Biochemist: A phenylalanine on a short helix marks this site on the NTR domain of human WAP, Kazal, immunoglobulin, Kunitz and NTR domain-containing protein 2.

The target is: CRACKPRQKLVTSFCRSDFVILGRVSELTEEPDSGRALVTVDEVLKDEKMGLKFLGQEPLEVTLLHVDWACPCPNVTVSEMPLIIMGEVDGGMAMLRPDSFVGASSARRVRKLREVMHKKTC

The starting antibody Fv is: VH: EVQLVESGAEVKKPGSSVKVSCKASGGSFSESLISWVRQAPGQGLEWMGRILPLAGNLRYAQKFQGRVTITADESTSTAYMELSSLRSEDTAVYYCARRDGDYSGTYFQYWGQGTTVTVSS VL: QSALTQPASVSGSLGQSVTISCTGTSSFKLKKTYVSWYQQHPGKAPNLMIYDSTRLSGVSNRFSGSKSGNTASLTISGLQAEDEADYYCSSYKAFVGYVFGGGTKLTVL

Computed backbone of the complex, before any changes:
């Protein structure tokens, strides 16, 4: 099982994604060649298509596309670990592809994204 | 003051469709979460779906997927729920319910007066 | 069947207290969700009383909400005749949406 690779590096993924959140995966359902995840949203860093800030504390339902569960990418598990999750929106639904960025929300990564947001360098 | 006024009672035949309107006043309609909840005679409340008009963000209850269409018209601050292929068990009072842009949870803060839909042959 | 279980009815005498329970199934854990309580008088729309443990503006302090384990509870103290109504709990269930309990008819004796 090879390690998963983000579609692009952190900043590139941020700039190209439809949504970017800080959150924790609370539920995960495996399906043939796909999956569904429930994400507790801690913070919305980018979202112009879903209106997440107006949905209250509704957890975000995310569709995982084209998942090989023998070697899942992105490697998403149920945990309390805070993650940076970047993905696409289709028909109002949040979607992750195998190359979507999902990674730990380290202080360094979050600071870098906040600087990109502040300087509007996309 | 937030108010929700629904359209009048309807009598329908099996196999037809009904479209109920919900006119909102007060607050910001486009940033409000508008839900549809029904209640059959003598029964409990049943959520059908909701829309966030600003983003067009829709969610339907699985039971009604394929038969329900929820829309919103921002220019008239009116939400609509259309239920197709009506059956006698669809006889119910249909409520619209609204939550303003408060981010503190999931709940139905304001309710319309309800629209009675009767499905009979 | 609802994923939130409430007793079909409860009763209490004027001035006493009653508690209405709302229990999630094994697949519906309430610990990390917000539970809301609605009061509905005959022929009227439901009225939001409690969001989680917070009373809405204008709701009597005789109404309180709590949650322990997989059970939320609505307690009404100092029962009055006007409290006779149907009461519903509600919460969000993953991949299903908003769910209401089956409702509890409160009779004030």
């Amino acid at each position: 099982c090879r390690a998963c690779k983000p579609r692009q590096k952190l900043v590139t993924s941020f700039c190209r994604s439809d949504f970017v959140i800080l959150g924790r995966v609370s539920e995960l359902t495996e399906e043939p060649d796909s999956g569904r995840a429930l994400v507790t949203v801690d913070e919305v860093l980018k979202d112009e298509k879903m209106g997440l800030k107006f949905l209250g504390q509704e957890p975000l339902e995310v569709t995982l596309l084209h998942v090989d569960w023998a070697c899942p990418c992105p490697n998403v598990t149920v945990s309390e670990m805070p993650l940076i999750i970047m993905g696409e929106v289709d028909g109002g639904m949040a979607m992750l592809r195998p190359d979507s960025f999902v990674g730990a929300s380290s202080a360094r990564r979050v600071r870098k994204l906040r600087e990109v947001m502040h300087k509007k360098t996309c | 003051e937030v108010q929700l006024v629904e359209s009048g009672a309807e009598v329908k035949k099996p196999g037809s469709s009904v479209k109920v309107s919900c006119k909102a006043s007060g607050g910001s309609f486009s940033e409000s979460l508008i839900s549809w909840v029904r209640q059959a005679p003598g029964q409990g409340l049943e959520w059908m779906g909701r829309i966030l008009p600003l983003a067009g963000n829709l969610r339907y209850a699985q039971k009604f997927q394929g038969r329900v269409t929820i829309t919103a018209d921002e220019s008239t601050s009116t939400a609509y729920m259309e239920l197709s292929s009506l059956r006698s068990e669809d006889t119910a009072v249909y409520y619209c319910a609204r939550r303003d842009g408060d981010y503190s949870g999931t709940y139905f803060q304001y309710w319309g007066q309800g629209t009675t839909v009767t499905v009979s042959s | 069947q609802s994923a939130l279980t409430q007793p079909a009815s409860v009763s209490g005498s004027l001035g006493q207290s009653v508690t209405i329970s709302c229990t999630g199934t094994s697949s519906f854990k309430l610990k990390k969700t917000y539970v809301s309580w609605y009061q509905q008088h005959p022929g009227k729309a439901p009225n939001l009383m409690i969001y989680d443990s917070t009373r809405l503006s204008g709701v009597s302090n005789r109404f309180s909400g709590s949650k322990s384990g997989n059970t939320a509870s609505l307690t009404i103290s100092g029962l009055q005749a006007e409290d006779e109504a149907d009461y519903y709990c509600s919460s969000y269930k993953a991949f299903v949406g908003y769910v209401f309990g089956g409702g509890t008819k409160l009779t004030v004796l």

How do they meet?

Structural biologist: Every structure and binding change here is a computational prediction, with no measurement behind it. Numbering is sequential along each chain, and HC and LC mark the antibody's heavy and light chains. That phenylalanine, target F54, lies against CDR-H1 and CDR-H2. CDR-L3 covers the following loop and the strands bearing target L38 and E61.

Biochemist: Each variant is compared with the best design so far, the parent sequence. What does HC T106Y do?

Structural biologist: This CDR-H3 threonine only grazes target Q57 and E58. Predicted affinity is essentially unchanged. The tyrosine rests on target Q57 and hydrogen-bonds to its backbone, but LC Y92 and LC F95 lose hydrogen bonds to target E61, perhaps cancelling the gain. Threonine stays.

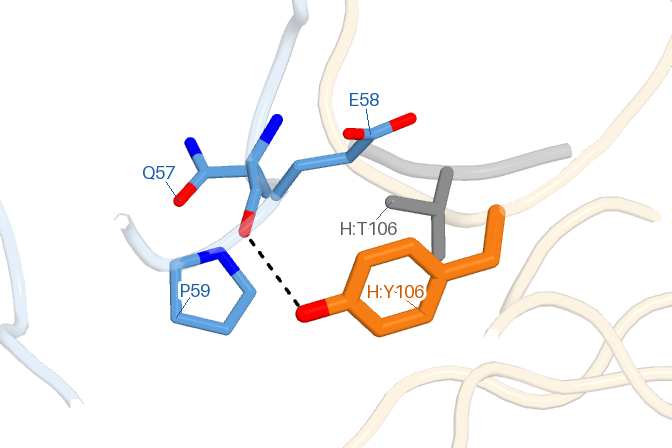
HC T106Y beside target Q57, E58 and P59, with the old side chain gray, the new one orange and target residues blue. Each close-up shows one of several predicted models, with close polar atoms joined by dashes; the text counts only contacts that most of the models share.

Biochemist: And HC G101W, in the same loop?

Structural biologist: The glycine just brushes target F54. Predicted affinity holds steady. Tryptophan lies against target K53 and F54, but losses elsewhere may offset that, including the salt bridge from HC R50 to target E58. It is not kept.

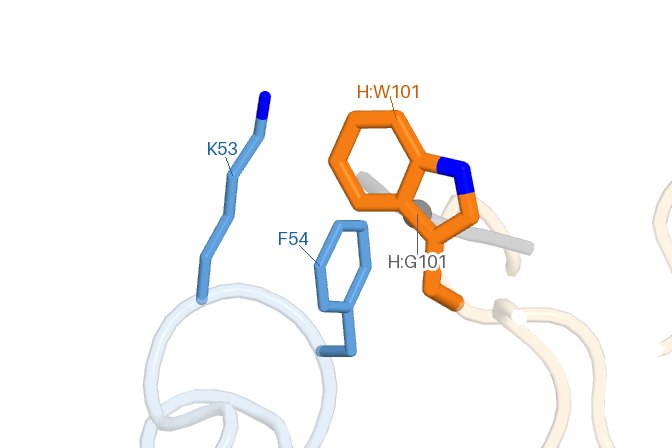
HC G101W with target K53 and F54.

Biochemist: What about HC R99Y together with HC T106R?

Structural biologist: HC R99 hydrogen-bonds to the backbone of target F54 and L55, while HC T106 skims target Q57 and E58. The predicted effect is neutral, so the parent sequence stands. The tyrosine finds no steady contact, and the new arginine forms a salt bridge with target E58 as HC R50 loses its own. New contacts from HC N57 to target L55 and G92 may help compensate.

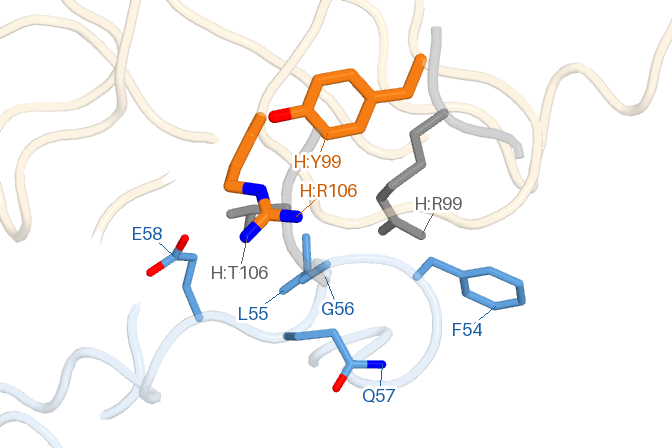
HC R99Y and HC T106R with target F54 through E58.

Biochemist: Suppose HC R99Y comes with HC N57L instead?

Structural biologist: Both original residues hydrogen-bond to the target backbone, HC R99 at F54 and L55, and HC N57, in CDR-H2, at M50. Predicted affinity falls sharply, and the pair is dropped. No reliable binding geometry emerges. Removing both polar anchors may be too much, though neither substitution can be blamed alone.

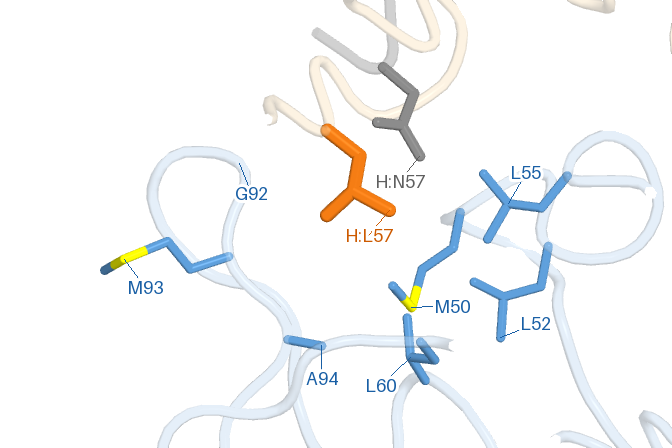
HC N57L with nearby target residues, including M50, L55 and G92.

Biochemist: On the light chain, what happens with LC A94H?

Structural biologist: This CDR-L3 alanine touches target L38. Predicted affinity rises, and the variant becomes the parent sequence. Histidine keeps that contact, reaches target P59 and E61, and hydrogen-bonds to the glutamate. Its polar ring plausibly suits this mixed surface well enough to outweigh the bonds that HC R50 and LC Y98 lose with target E58.

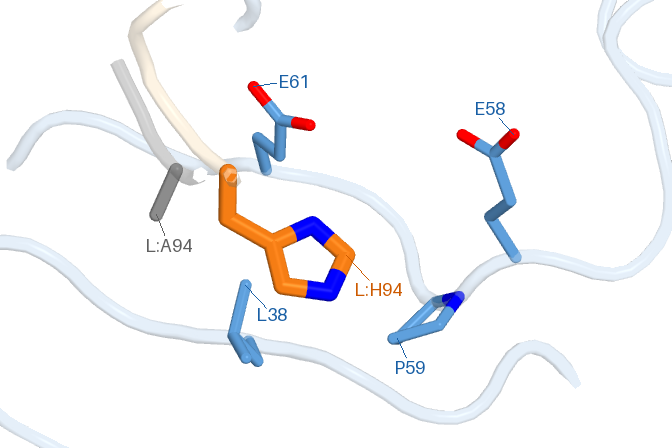
LC A94H with target L38, E58, P59 and E61, the old binder overlaid on the new pose.

Biochemist: And lysine there, LC H94K?

Structural biologist: The histidine sits against target L38, P59 and E61. The predicted effect is strongly negative, so histidine remains. The complex is too uncertain to read contacts from. A positive charge near glutamate sounds attractive, but a long, flexible side chain may fit this spot poorly.

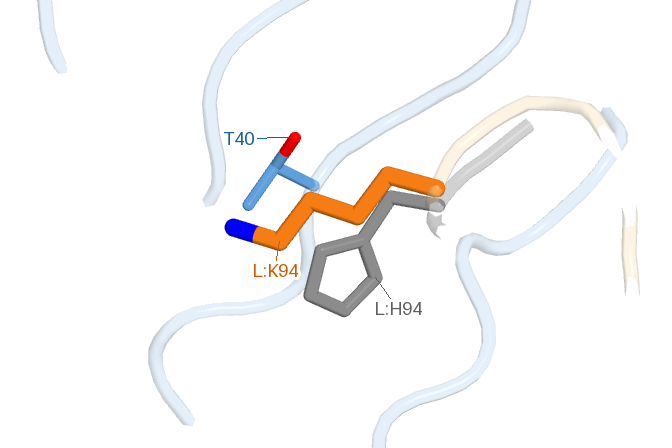
LC H94K with target T40, the old binder overlaid on the new pose.

Biochemist: How does HC Y107L fare?

Structural biologist: This CDR-H3 tyrosine has no consistent target contact. Predicted affinity decreases, and the substitution is discarded. Leucine makes none either, yet packing is lost between HC L33 and target L55, and between LC H94 and target E61. The tyrosine may support the binding loops indirectly.

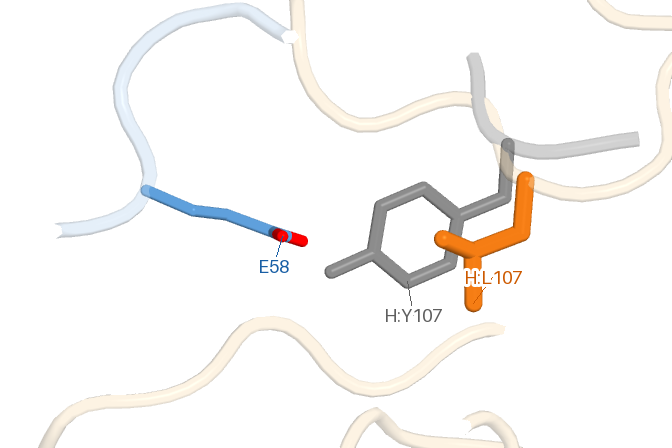
HC Y107L with target E58.

Biochemist: What about adding a hydroxyl with LC F95Y?

Structural biologist: The phenylalanine lies across target R36, L38, E61, V62 and M93, and its backbone hydrogen-bonds to that glutamate. Predicted affinity falls steeply, so phenylalanine stays. The variant cannot be placed on the target with confidence. My inference is that this snug site has no room or bonding partner for a hydroxyl.

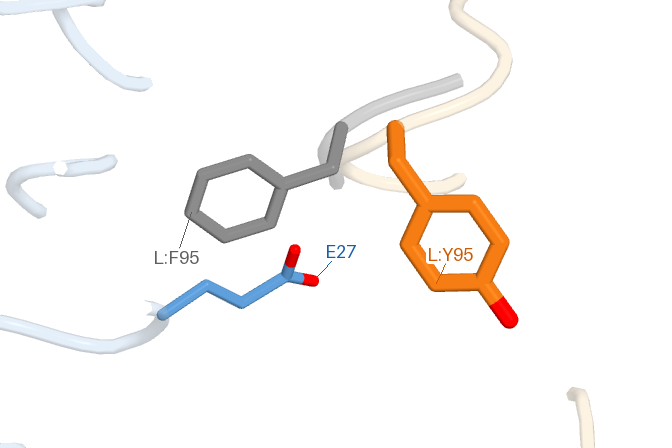
LC F95Y with target E27, the old binder overlaid on the new pose.

Biochemist: What comes of HC L54I plus HC D102Q?

Structural biologist: The CDR-H2 leucine contacts target F54, while the CDR-H3 aspartate has no stable partner on the target. Predicted affinity increases, and both substitutions enter the parent sequence. Isoleucine still meets target F54 and glutamine remains unengaged, so the contacts don't explain the gain. Altered shape or removal of a negative charge could contribute.

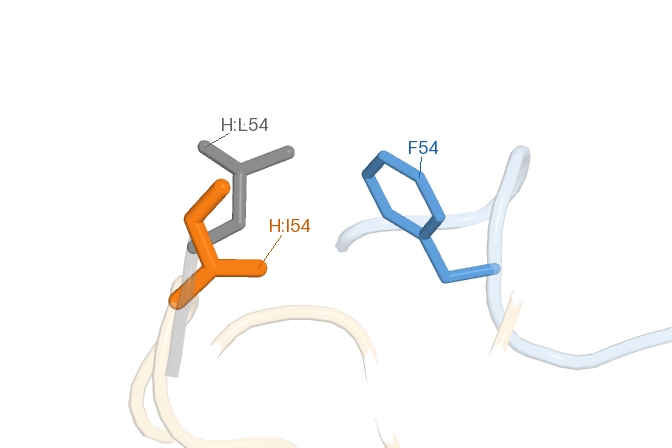
HC L54I with target F54.

Biochemist: And HC T106Y on this parent sequence?

Structural biologist: Here the threonine makes only glancing contact with target E58. The predicted effect is positive, and tyrosine is carried forward. It packs against target Q57 and hydrogen-bonds to the backbone of target E58. The backbone of HC G105 gains hydrogen bonds to target G56 and Q57, and LC Y98 also bonds to that glutamine. This time the bonds to target E61 survive, which may explain why the same substitution now helps.

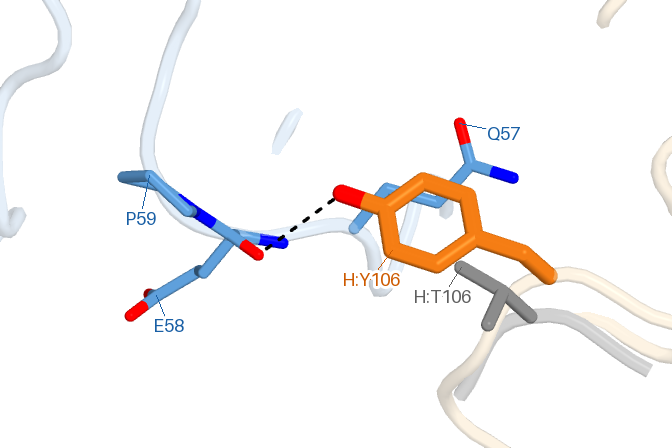
HC T106Y with target Q57, E58 and P59.

Biochemist: What follows from HC L52N with HC R99I?

Structural biologist: The leucine nestles against target G51, F54 and L55, and the arginine bonds to the backbone of the latter two. There is a large decrease in predicted affinity, and neither is kept. The antibody shifts, asparagine touches only target F54, and isoleucine has no steady contact. Losing hydrophobic cover and backbone bonds together probably loosens the hold on the helix, but their shares can't be separated.

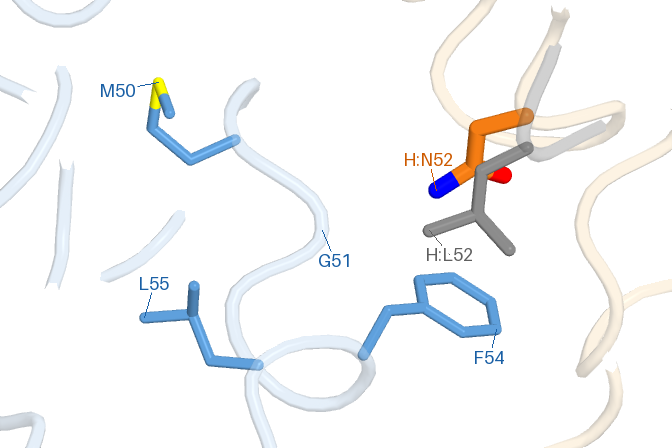
HC L52N with target M50, G51, F54 and L55.

Biochemist: What does HC N57L do alone?

Structural biologist: The asparagine touches target M50 and G92 and hydrogen-bonds to the methionine's backbone. Predicted affinity falls slightly, so asparagine stays. Leucine contacts target M50, L55 and G92, which may partly repay the lost bond. The earlier steep fall may therefore have involved HC R99Y too, although the parent sequence differed.

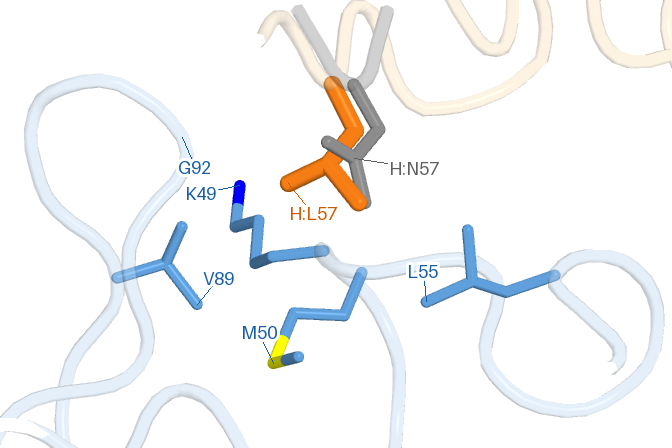
HC N57L with target K49, M50, L55, V89 and G92.

Biochemist: And going back to alanine with LC H94A?

Structural biologist: The histidine still contacts target L38 and P59 and bonds to target E61. Predicted affinity hardly moves, and the parent sequence keeps histidine. Alanine touches only target E61. Perhaps the added CDR-H3 contacts make histidine less important than it was.

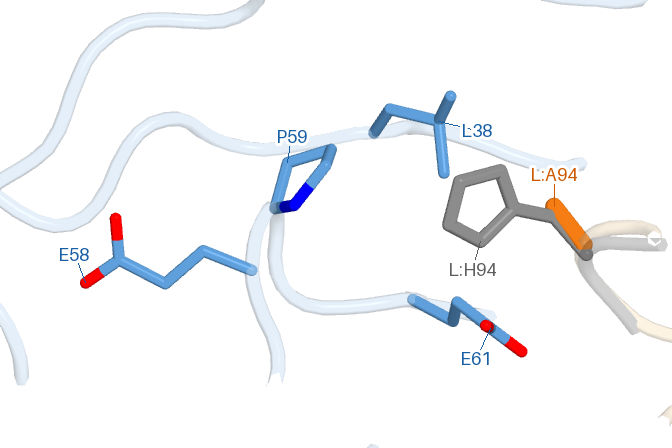
LC H94A with target L38, E58, P59 and E61.

Biochemist: How about HC I54M?

Structural biologist: The isoleucine leans on target F54. The predicted effect is negligible, and isoleucine is retained. Methionine meets the same ring, while hydrogen bonds around target Q57 change partners. The position seems to tolerate several hydrophobic shapes.

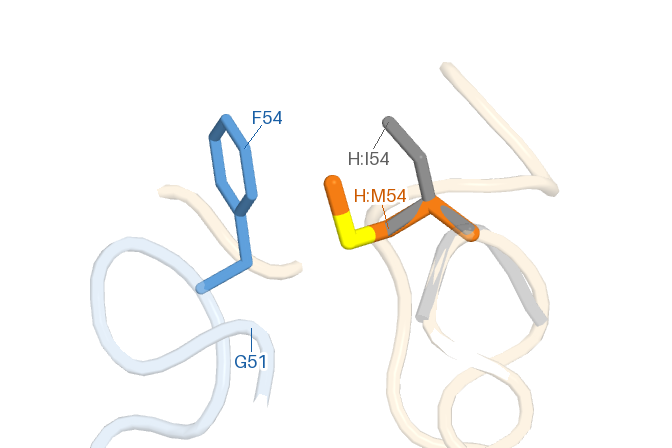
HC I54M with target G51 and F54.

Biochemist: Which design is best overall?

Structural biologist: The one carrying LC A94H, HC L54I, HC D102Q and HC T106Y. Its predicted affinity is far above that of the starting Fv, and its interface is modelled with confidence.

Its sequence is: VH: EVQLVESGAEVKKPGSSVKVSCKASGGSFSESLISWVRQAPGQGLEWMGRILPIAGNLRYAQKFQGRVTITADESTSTAYMELSSLRSEDTAVYYCARRDGQYSGYYFQYWGQGTTVTVSS VL: QSALTQPASVSGSLGQSVTISCTGTSSFKLKKTYVSWYQQHPGKAPNLMIYDSTRLSGVSNRFSGSKSGNTASLTISGLQAEDEADYYCSSYKHFVGYVFGGGTKLTVL

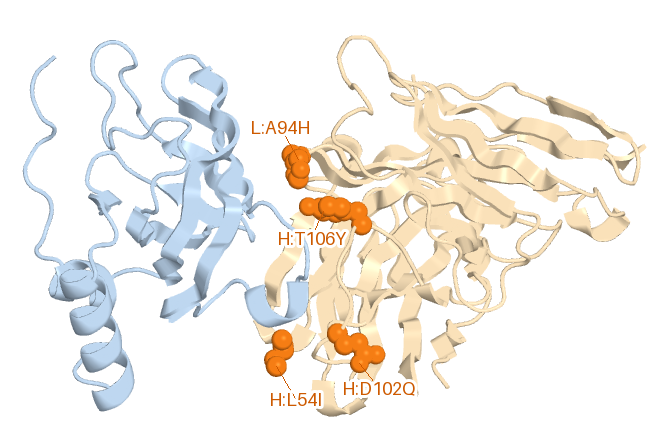
The whole final complex, with the target pale blue, the binder pale orange and side chains that differ from the start as orange spheres.

Biochemist: So what does this target want from a binder?

Structural biologist: Around target F54 and L55, the predictions favor hydrophobic cover from HC L33, HC L52 and an isoleucine or methionine at HC position 54, with HC N57 and HC R99 bonding to the target backbone. Along target G56 to E58, they favor HC Y106 and backbone bonds from HC G105, at least alongside the other retained substitutions. On the strands, they favor phenylalanine at LC position 95, with HC R59 and LC Y92 as polar partners for target E61. Histidine or alanine serves at LC position 94 in the final design.

They argue against lysine at LC position 94, tyrosine at LC position 95, and leucine in place of HC Y107. Replacing HC R99 together with either HC L52 or HC N57 also looks costly. Added contacts seem to help only when they outweigh what is lost elsewhere.